The target was a surface-adhesin protein E-like domain-containing protein from Nitrospirota: MLLALTLLQLWSVAPLCAEWLLVDRNDRAKVYVESETISRNGEVVSVWVLDDLKTAQTRGFSTFLSTRAQEEHDCVNKRFRLVAIERFAGNMGTGQSIYKKSGESHWAPIPRETMAQSVWKFVCGKK

The starting binder was a nanobody, numbered sequentially along its chain: EVQLVESGGGLVQPGGSLRLSCAASGFTLNGNILIGWVRRAPGKGEELVAYIDLGNGGTWYADSVKGRFTISADISKNTAYLQMNSLRVEDTAVYYCARWDYFGSLFLDDDYWGQGTLVTVSS

Modelled complex:
Amino acid sequence: MLLALTLLQLWSVAPLCAEWLLVDRNDRAKVYVESETISRNGEVVSVWVLDDLKTAQTRGFSTFLSTRAQEEHDCVNKRFRLVAIERFAGNMGTGQSIYKKSGESHWAPIPRETMAQSVWKFVCGKK
Amino acid sequence: EVQLVESGGGLVQPGGSLRLSCAASGFTLNGNILIGWVRRAPGKGEELVAYIDLGNGGTWYADSVKGRFTISADISKNTAYLQMNSLRVEDTAVYYCARWDYFGSLFLDDDYWGQGTLVTVSS
Repeated sequence: MLLALTLLQLWSVAPLCAEWLLVDRNDRAKVYVESETISRNGEVVSVWVLDDLKTAQTRGFSTFLSTRAQEEHDCVNKRFRLVAIERFAGNMGTGQSIYKKSGESHWAPIPRETMAQSVWKFVCGKK
Repeated sequence: EVQLVESGGGLVQPGGSLRLSCAASGFTLNGNILIGWVRRAPGKGEELVAYIDLGNGGTWYADSVKGRFTISADISKNTAYLQMNSLRVEDTAVYYCARWDYFGSLFLDDDYWGQGTLVTVSS
């Protein structure tokens, strides 16, 4: 009975705004995850990640200050892929949405001493 | 448009060597890019083999190839290389050159793979 009420409260109380947890930062960017979006399926973990940029970046015809991505992390083979990505003209996912892509990418490496490694360690519970 | 063209695959005996090349066009090899090699053996998934970080020259190798394979890049030719020595039957696969445009925690445009080059190691 309490679990059913808790589930109803979770579904009925909040259209959740992302609570972005800062995971890493450097002189170019900050990276955040929403820990409540972490979903584990065996050795693969799904999570929403926001990259917030200090200087606008341009790829193709998109100029953006932040990205929001759904990522899947392979906690065994130390790799990740994108399931969805969106680029925003403003910081922290604000402003015009100027690029959106859905669909699983190929698996990409997680190099050492990168913010990608920090996200992977955070979501996979690694040190 | 971005293109990666692999060459140098073929049939070799165990213990032999091959050098794979990946000619890149449509982008400049620069400090925000990893370039590397992924392989698919028959009936198997993707295995990341090696990459080079063009920003700092750092390299990475899968444990299965450490000490036998060497990755390098010649930025003036927009080309990456994989020297494969002491080849084993288990190295038989299609080898794909791949490029990851790293920024923040993401690799943008990570769908840029070549068509692949077949390496067959058999006696």

The target's site combined strands bearing Asp51, Gln57, Arg59 and Phe80, a helix carrying Met115, and loops presenting Arg28 and a stretch around Pro109 and Pro111. Every structure and effect on binding here was computed, and none was measured.

## Round 1

G104A altered a CDR3 glycine that grazed target Asp51 and Met115. It was predicted to be tolerated. Alanine rested against target Asp51, but binder Ser105 left target Met115. The start remained the incumbent, the best design so far.

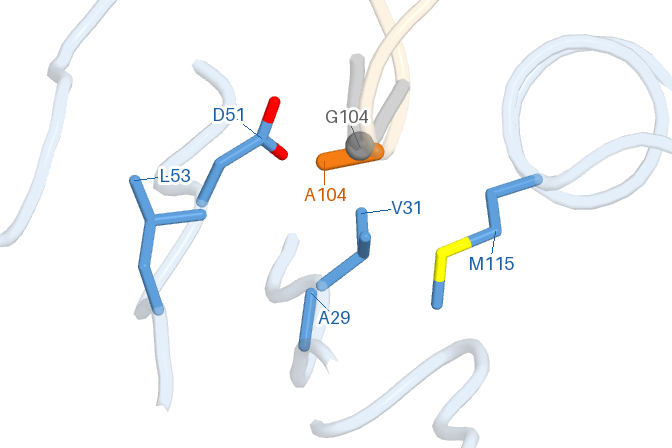
G104A near target Asp51 and Met115, with the old residue gray, the new orange and the target's blue. These views use one predicted model apiece and draw its polar contacts as dashes; the description keeps to bonds found in a majority of the models.

## Round 2

Y51K+F103Y+D111T changed a CDR2 tyrosine lying on target Pro109 and Pro111, a CDR3 phenylalanine against target Arg28, Leu53 and Gln57, and a CDR3 aspartate brushing target His106. The predicted loss was large. No reliable pose emerged to separate their effects.

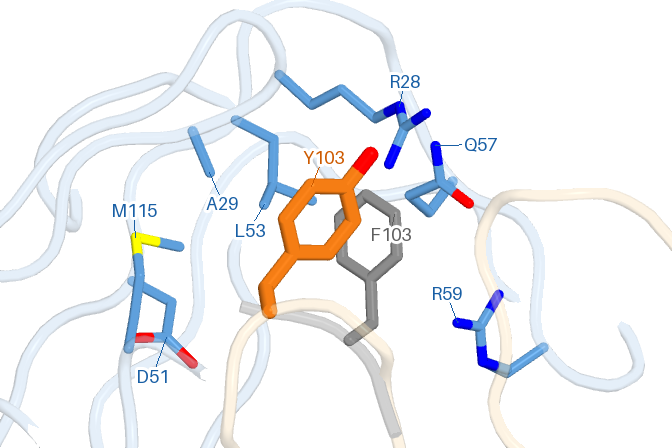
F103Y beside target Arg28, Leu53 and Gln57.

## Round 3

W100R+F103G+L106D replaced CDR3's Trp100, on target Ala108 and Pro109, along with Phe103 and Leu106, the latter on target Leu82. This was predicted to be severely damaging. The binder could not be placed confidently, perhaps because three hydrophobic side chains vanished together.

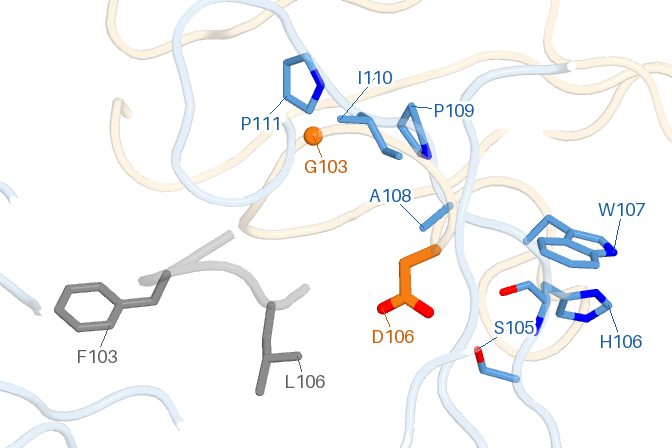
L106D and F103G laid onto the incumbent's pose, with target Ser105 through Pro111.

## Round 4

S105L+L108E+D110L also lay in CDR3. Ser105 had hydrogen-bonded to target Asp51 and touched target Val31 and Met115; Leu108 met target Arg59; Asp110 had no steady partner. A large predicted loss followed, with no dependable structure to explain it.

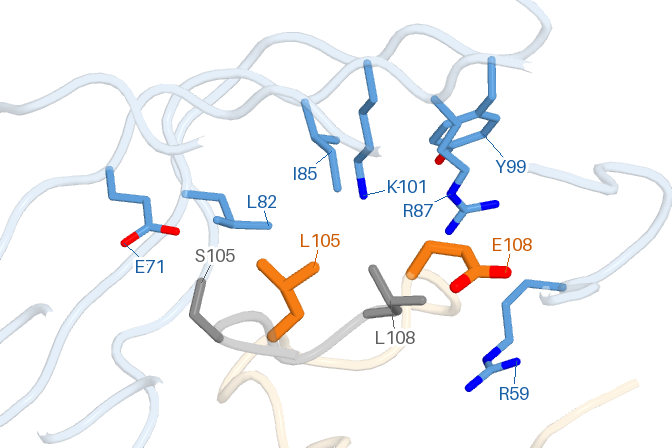
S105L and L108E laid onto the incumbent's pose, with target Arg59, Glu71 and Arg87.

## Round 5

Y51E+S105N exchanged the tyrosine on the target's prolines and the serine at target Asp51. The pair was predicted to be strongly damaging. The pose was uncertain, though a charged side chain plausibly substitutes poorly for an aromatic ring against proline.

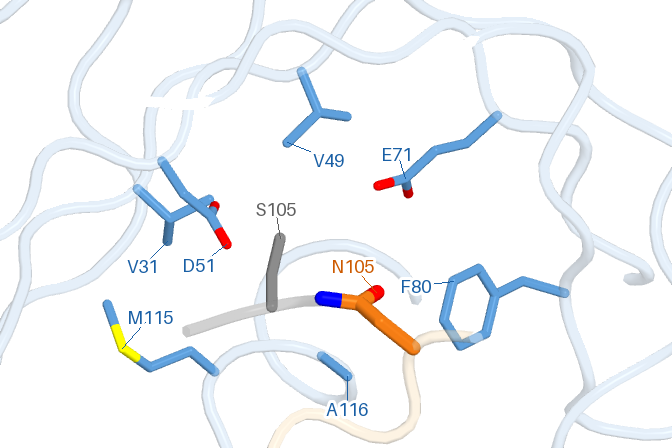
S105N laid onto the incumbent's pose, near target Val31 and Asp51.

## Round 6

L34I+G104S+D110G changed CDR1's Leu34, on target Pro111, plus the lightly engaged Gly104 and unpartnered Asp110. The result was a predicted loss. Ser104 hydrogen-bonded to target Asp51, but Ile34 only skimmed target Thr114, the pose shifted, and binder Tyr51 left target Pro109. Disturbing the proline contacts may have outweighed new ones nearby.

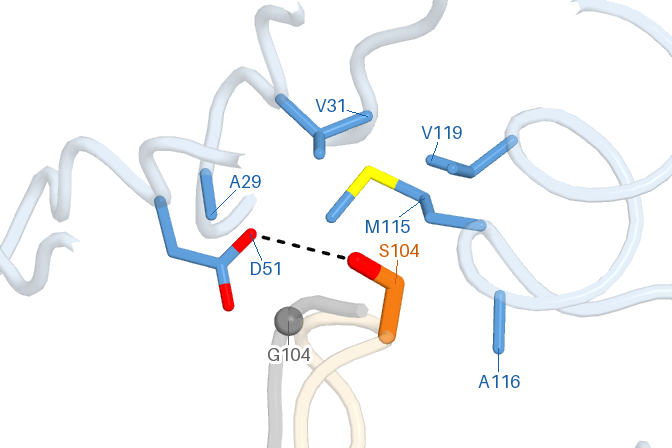
G104S among target Val31, Asp51 and Met115.

## Round 7

W100G+D101L removed the tryptophan on target Ala108 and Pro109 and the aspartate salt-bridged to target Arg59. It brought a large predicted loss. No trustworthy pose remained; either missing interaction could have mattered.

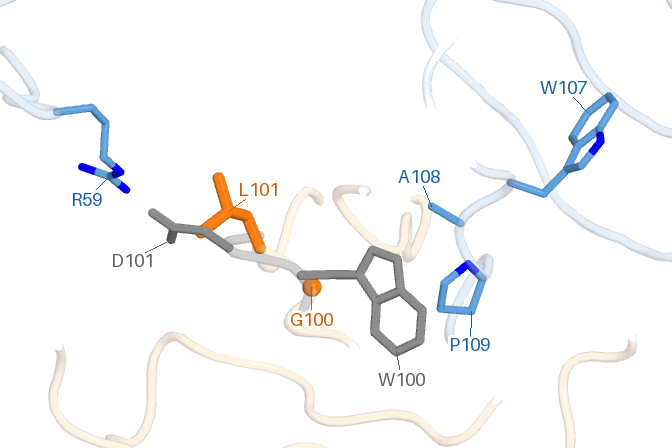
D101L and W100G laid onto the incumbent's pose, with target Arg59, Ala108 and Pro109.

## Round 8

D53Y replaced a CDR2 aspartate that lacked a steady contact. It was predicted to be advantageous and became the incumbent. Tyr53 lay against target Pro111 and Thr114, probably helping by extending aromatic coverage of that loop. Binder Asn56 gained a hydrogen bond to target Arg112's backbone, and binder Asp111 replaced framework Glu46 as hydrogen-bond partner to target His106.

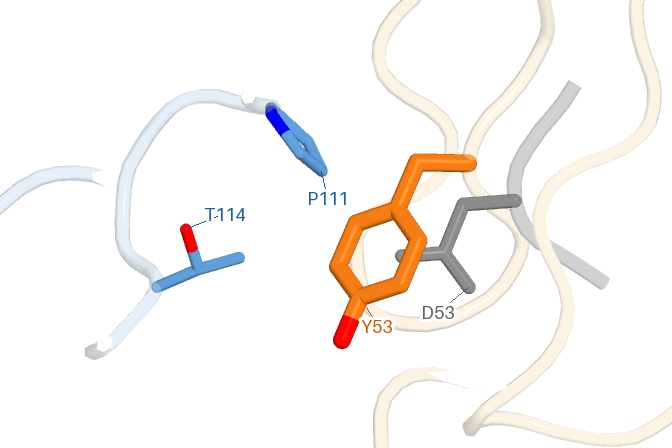
D53Y beside target Pro111 and Thr114.

## Round 9

F103G+L106D changed the ring on target Arg28, Leu53 and Gln57 and the leucine now on target Glu71, Phe80 and Leu82. This was predicted to be damaging. In a shifted pose, Gly103 had no steady partner and Asp106 met target Thr114. A carboxylate may have been unwelcome near the target's acidic Asp51 and Glu71.

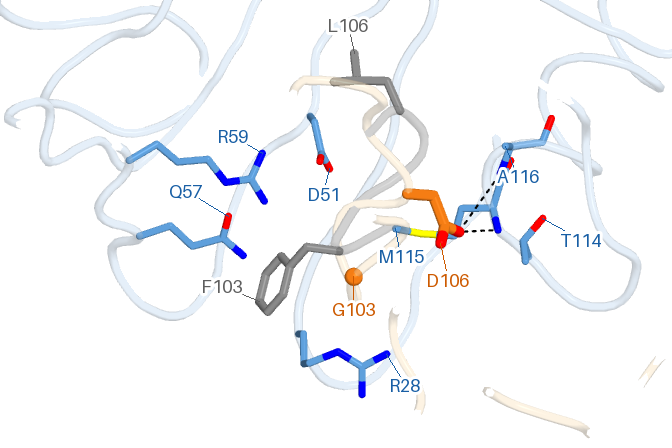
L106D and F103G with target Arg28, Asp51 and Thr114.

## Round 10

Y102W+F103Y enlarged two CDR3 rings. Tyr102 had touched target Phe80, Pro111 and Ala116 and hydrogen-bonded to target Pro109's backbone; Phe103's backbone had bonded to target Arg28. The predicted loss was large. Both new rings kept their packing partners, but both hydrogen bonds disappeared, suggesting that packing alone was insufficient.

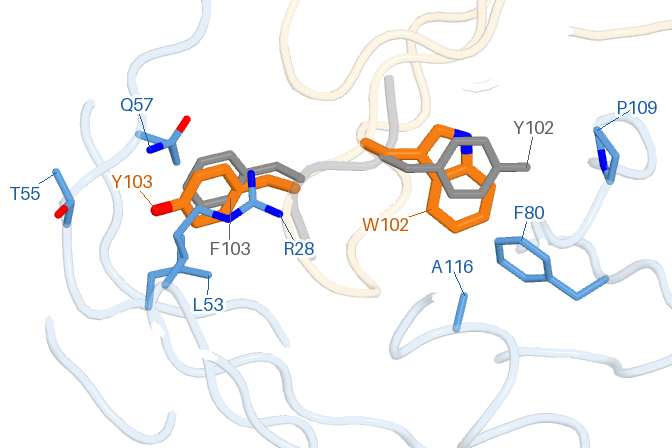
Y102W and F103Y with target Arg28, Phe80 and Pro109.

## Round 11

S105L+D111S replaced hydrogen-bond partners of target Asp51 and His106, respectively. It was predicted to be highly damaging. Leu105 touched target Asp51 and Met115 without hydrogen bonding, Ser111 disengaged, and the pose moved. Nonpolar bulk against a carboxylate was a likely contributor.

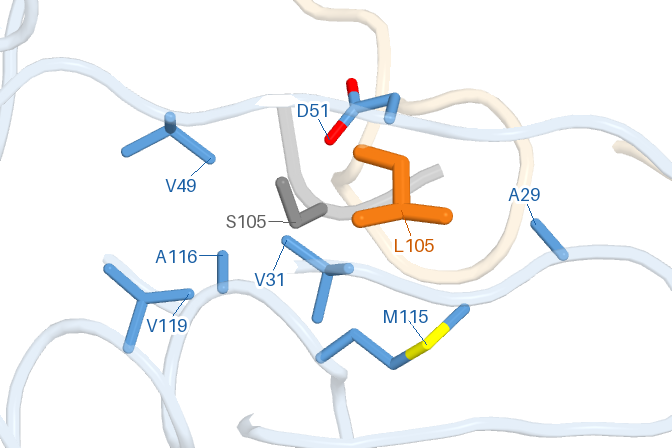
S105L among target Val31, Asp51 and Met115.

## Round 12

L106S+D111Q changed the leucine on target Glu71, Phe80 and Leu82 and the aspartate bonded to target His106. A predicted gain made this the incumbent, with D53Y retained. Ser106's backbone hydrogen-bonded to target Asp51, Gln111 bonded to target His106's backbone, and framework Glu46 regained its bond to that histidine. These polar links may have repaid the lost packing, though neither mutation was tested alone.

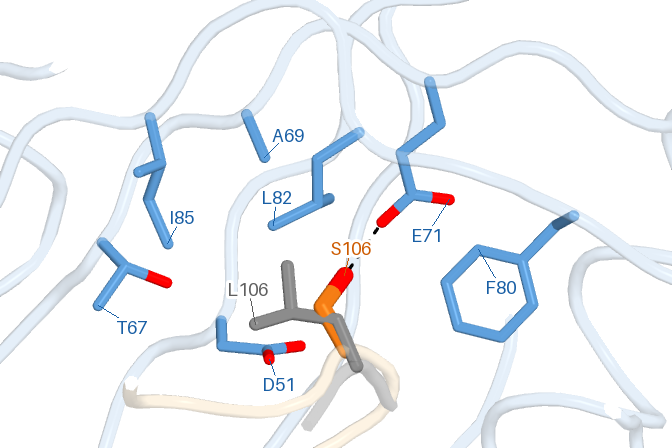
L106S near target Asp51, Glu71 and Phe80.

## Round 13

S105G removed the side chain that touched target Val31 and Met115 and bonded to target Asp51. The predicted effect was neutral. Gly105 kept the backbone bond to that aspartate, while binder Leu108 gained contacts with target Asp51 and Thr67. The serine hydroxyl thus seemed dispensable.

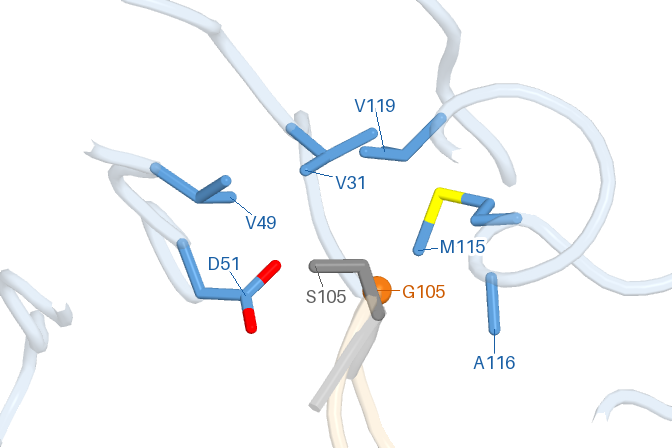
S105G beside target Val31, Asp51 and Met115.

## Round 14

N32W+F103D+S105V changed a CDR1 asparagine grazing target Arg28, the ring on target Arg28, Leu53 and Gln57, and the serine at target Asp51. A large predicted loss resulted. Trp32 leaned on target Arg28, Asp103 made only glancing contacts, and Val105 met target Asp51 without hydrogen bonds. Losing the backbone bond there, as in round 11, may have contributed.

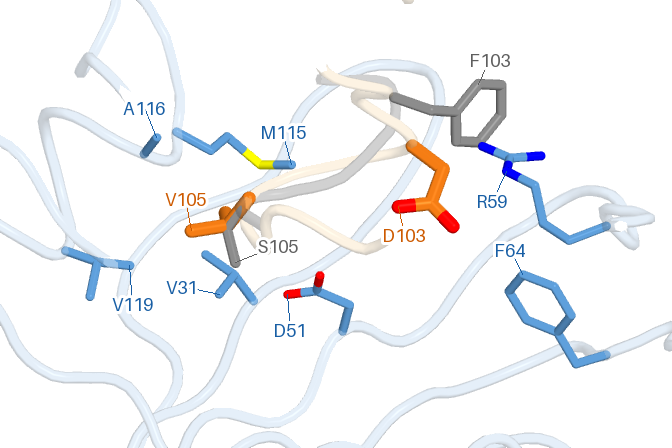
S105V and F103D with target Asp51, Arg59 and Met115.

## Round 15

F103T alone replaced the ring on target Arg28, Leu53 and Gln57. It was predicted to be tolerated, and the incumbent stayed. Threonine merely brushed the target, implying that the ring's packing was not essential in this background.

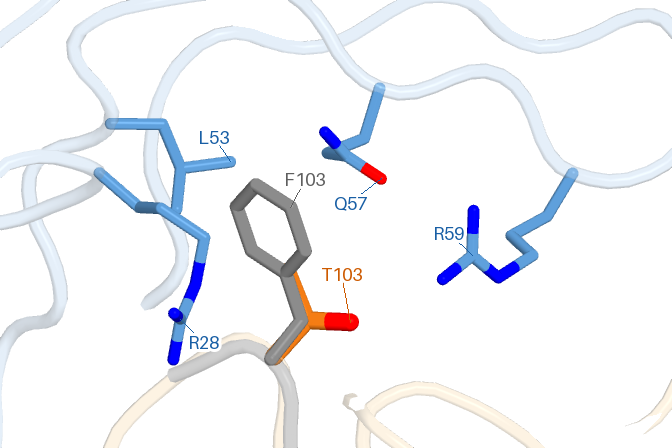
F103T near target Arg28, Leu53, Gln57 and Arg59.

## Round 16

F103Y+S105N+L108T changed that same ring, the serine at target Asp51, and Leu108, which now touched target Phe64 and bonded through its backbone to target Arg87. The combination was predicted to be advantageous and was kept. Tyr103 added a hydrogen bond to target Gln57, Asn105 preserved the backbone bond to target Asp51, and Thr108 met target Phe80 and Ala108. Binder Phe107 gained target Gln57 and Arg59, suggesting a collective CDR3 rearrangement. F103Y and S105N had appeared in losing variants, so their companions or background probably mattered.

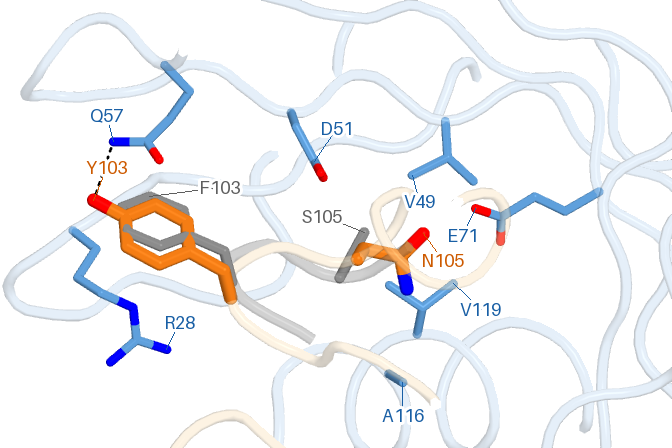
S105N and F103Y with target Arg28, Asp51 and Gln57.

## The resulting design

The best design carried D53Y+F103Y+S105N+L106S+L108T+D111Q, a large predicted gain over the start with a confidently modelled interface: EVQLVESGGGLVQPGGSLRLSCAASGFTLNGNILIGWVRRAPGKGEELVAYIYLGNGGTWYADSVKGRFTISADISKNTAYLQMNSLRVEDTAVYYCARWDYYGNSFTDDQYWGQGTLVTVSS

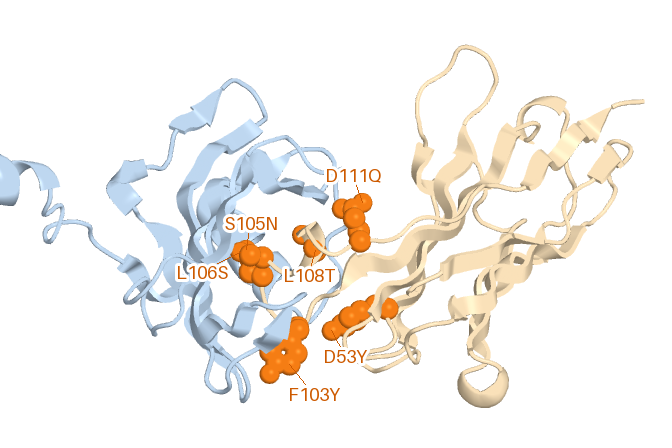
The final complex, with the target pale blue, the binder pale orange and mutated side chains as orange spheres.

The predictions favored aromatic coverage of the target's proline-bearing loop by binder Tyr51, Tyr53, Trp100 and Tyr102, supported by Leu34. Only Tyr53's benefit was isolated. In the final model, binder Asp101 and Asp110 also paired with target Arg59, and binder Asp109 with target Lys101.

Near target Asp51, they favored backbone hydrogen bonds from binder positions 105 and 106, with serine, glycine or asparagine at the first and serine at the second. Binder position 103 accepted phenylalanine, threonine or, in suitable company, tyrosine, while Thr108 and Gln111 belonged to favorable combinations.

The predictions disfavored variants with leucine or valine at binder position 105, aspartate at 106, tryptophan at 102, a charge at 51, or no tryptophan at 100. Each of those cautions came from mutations made together, so none was established alone.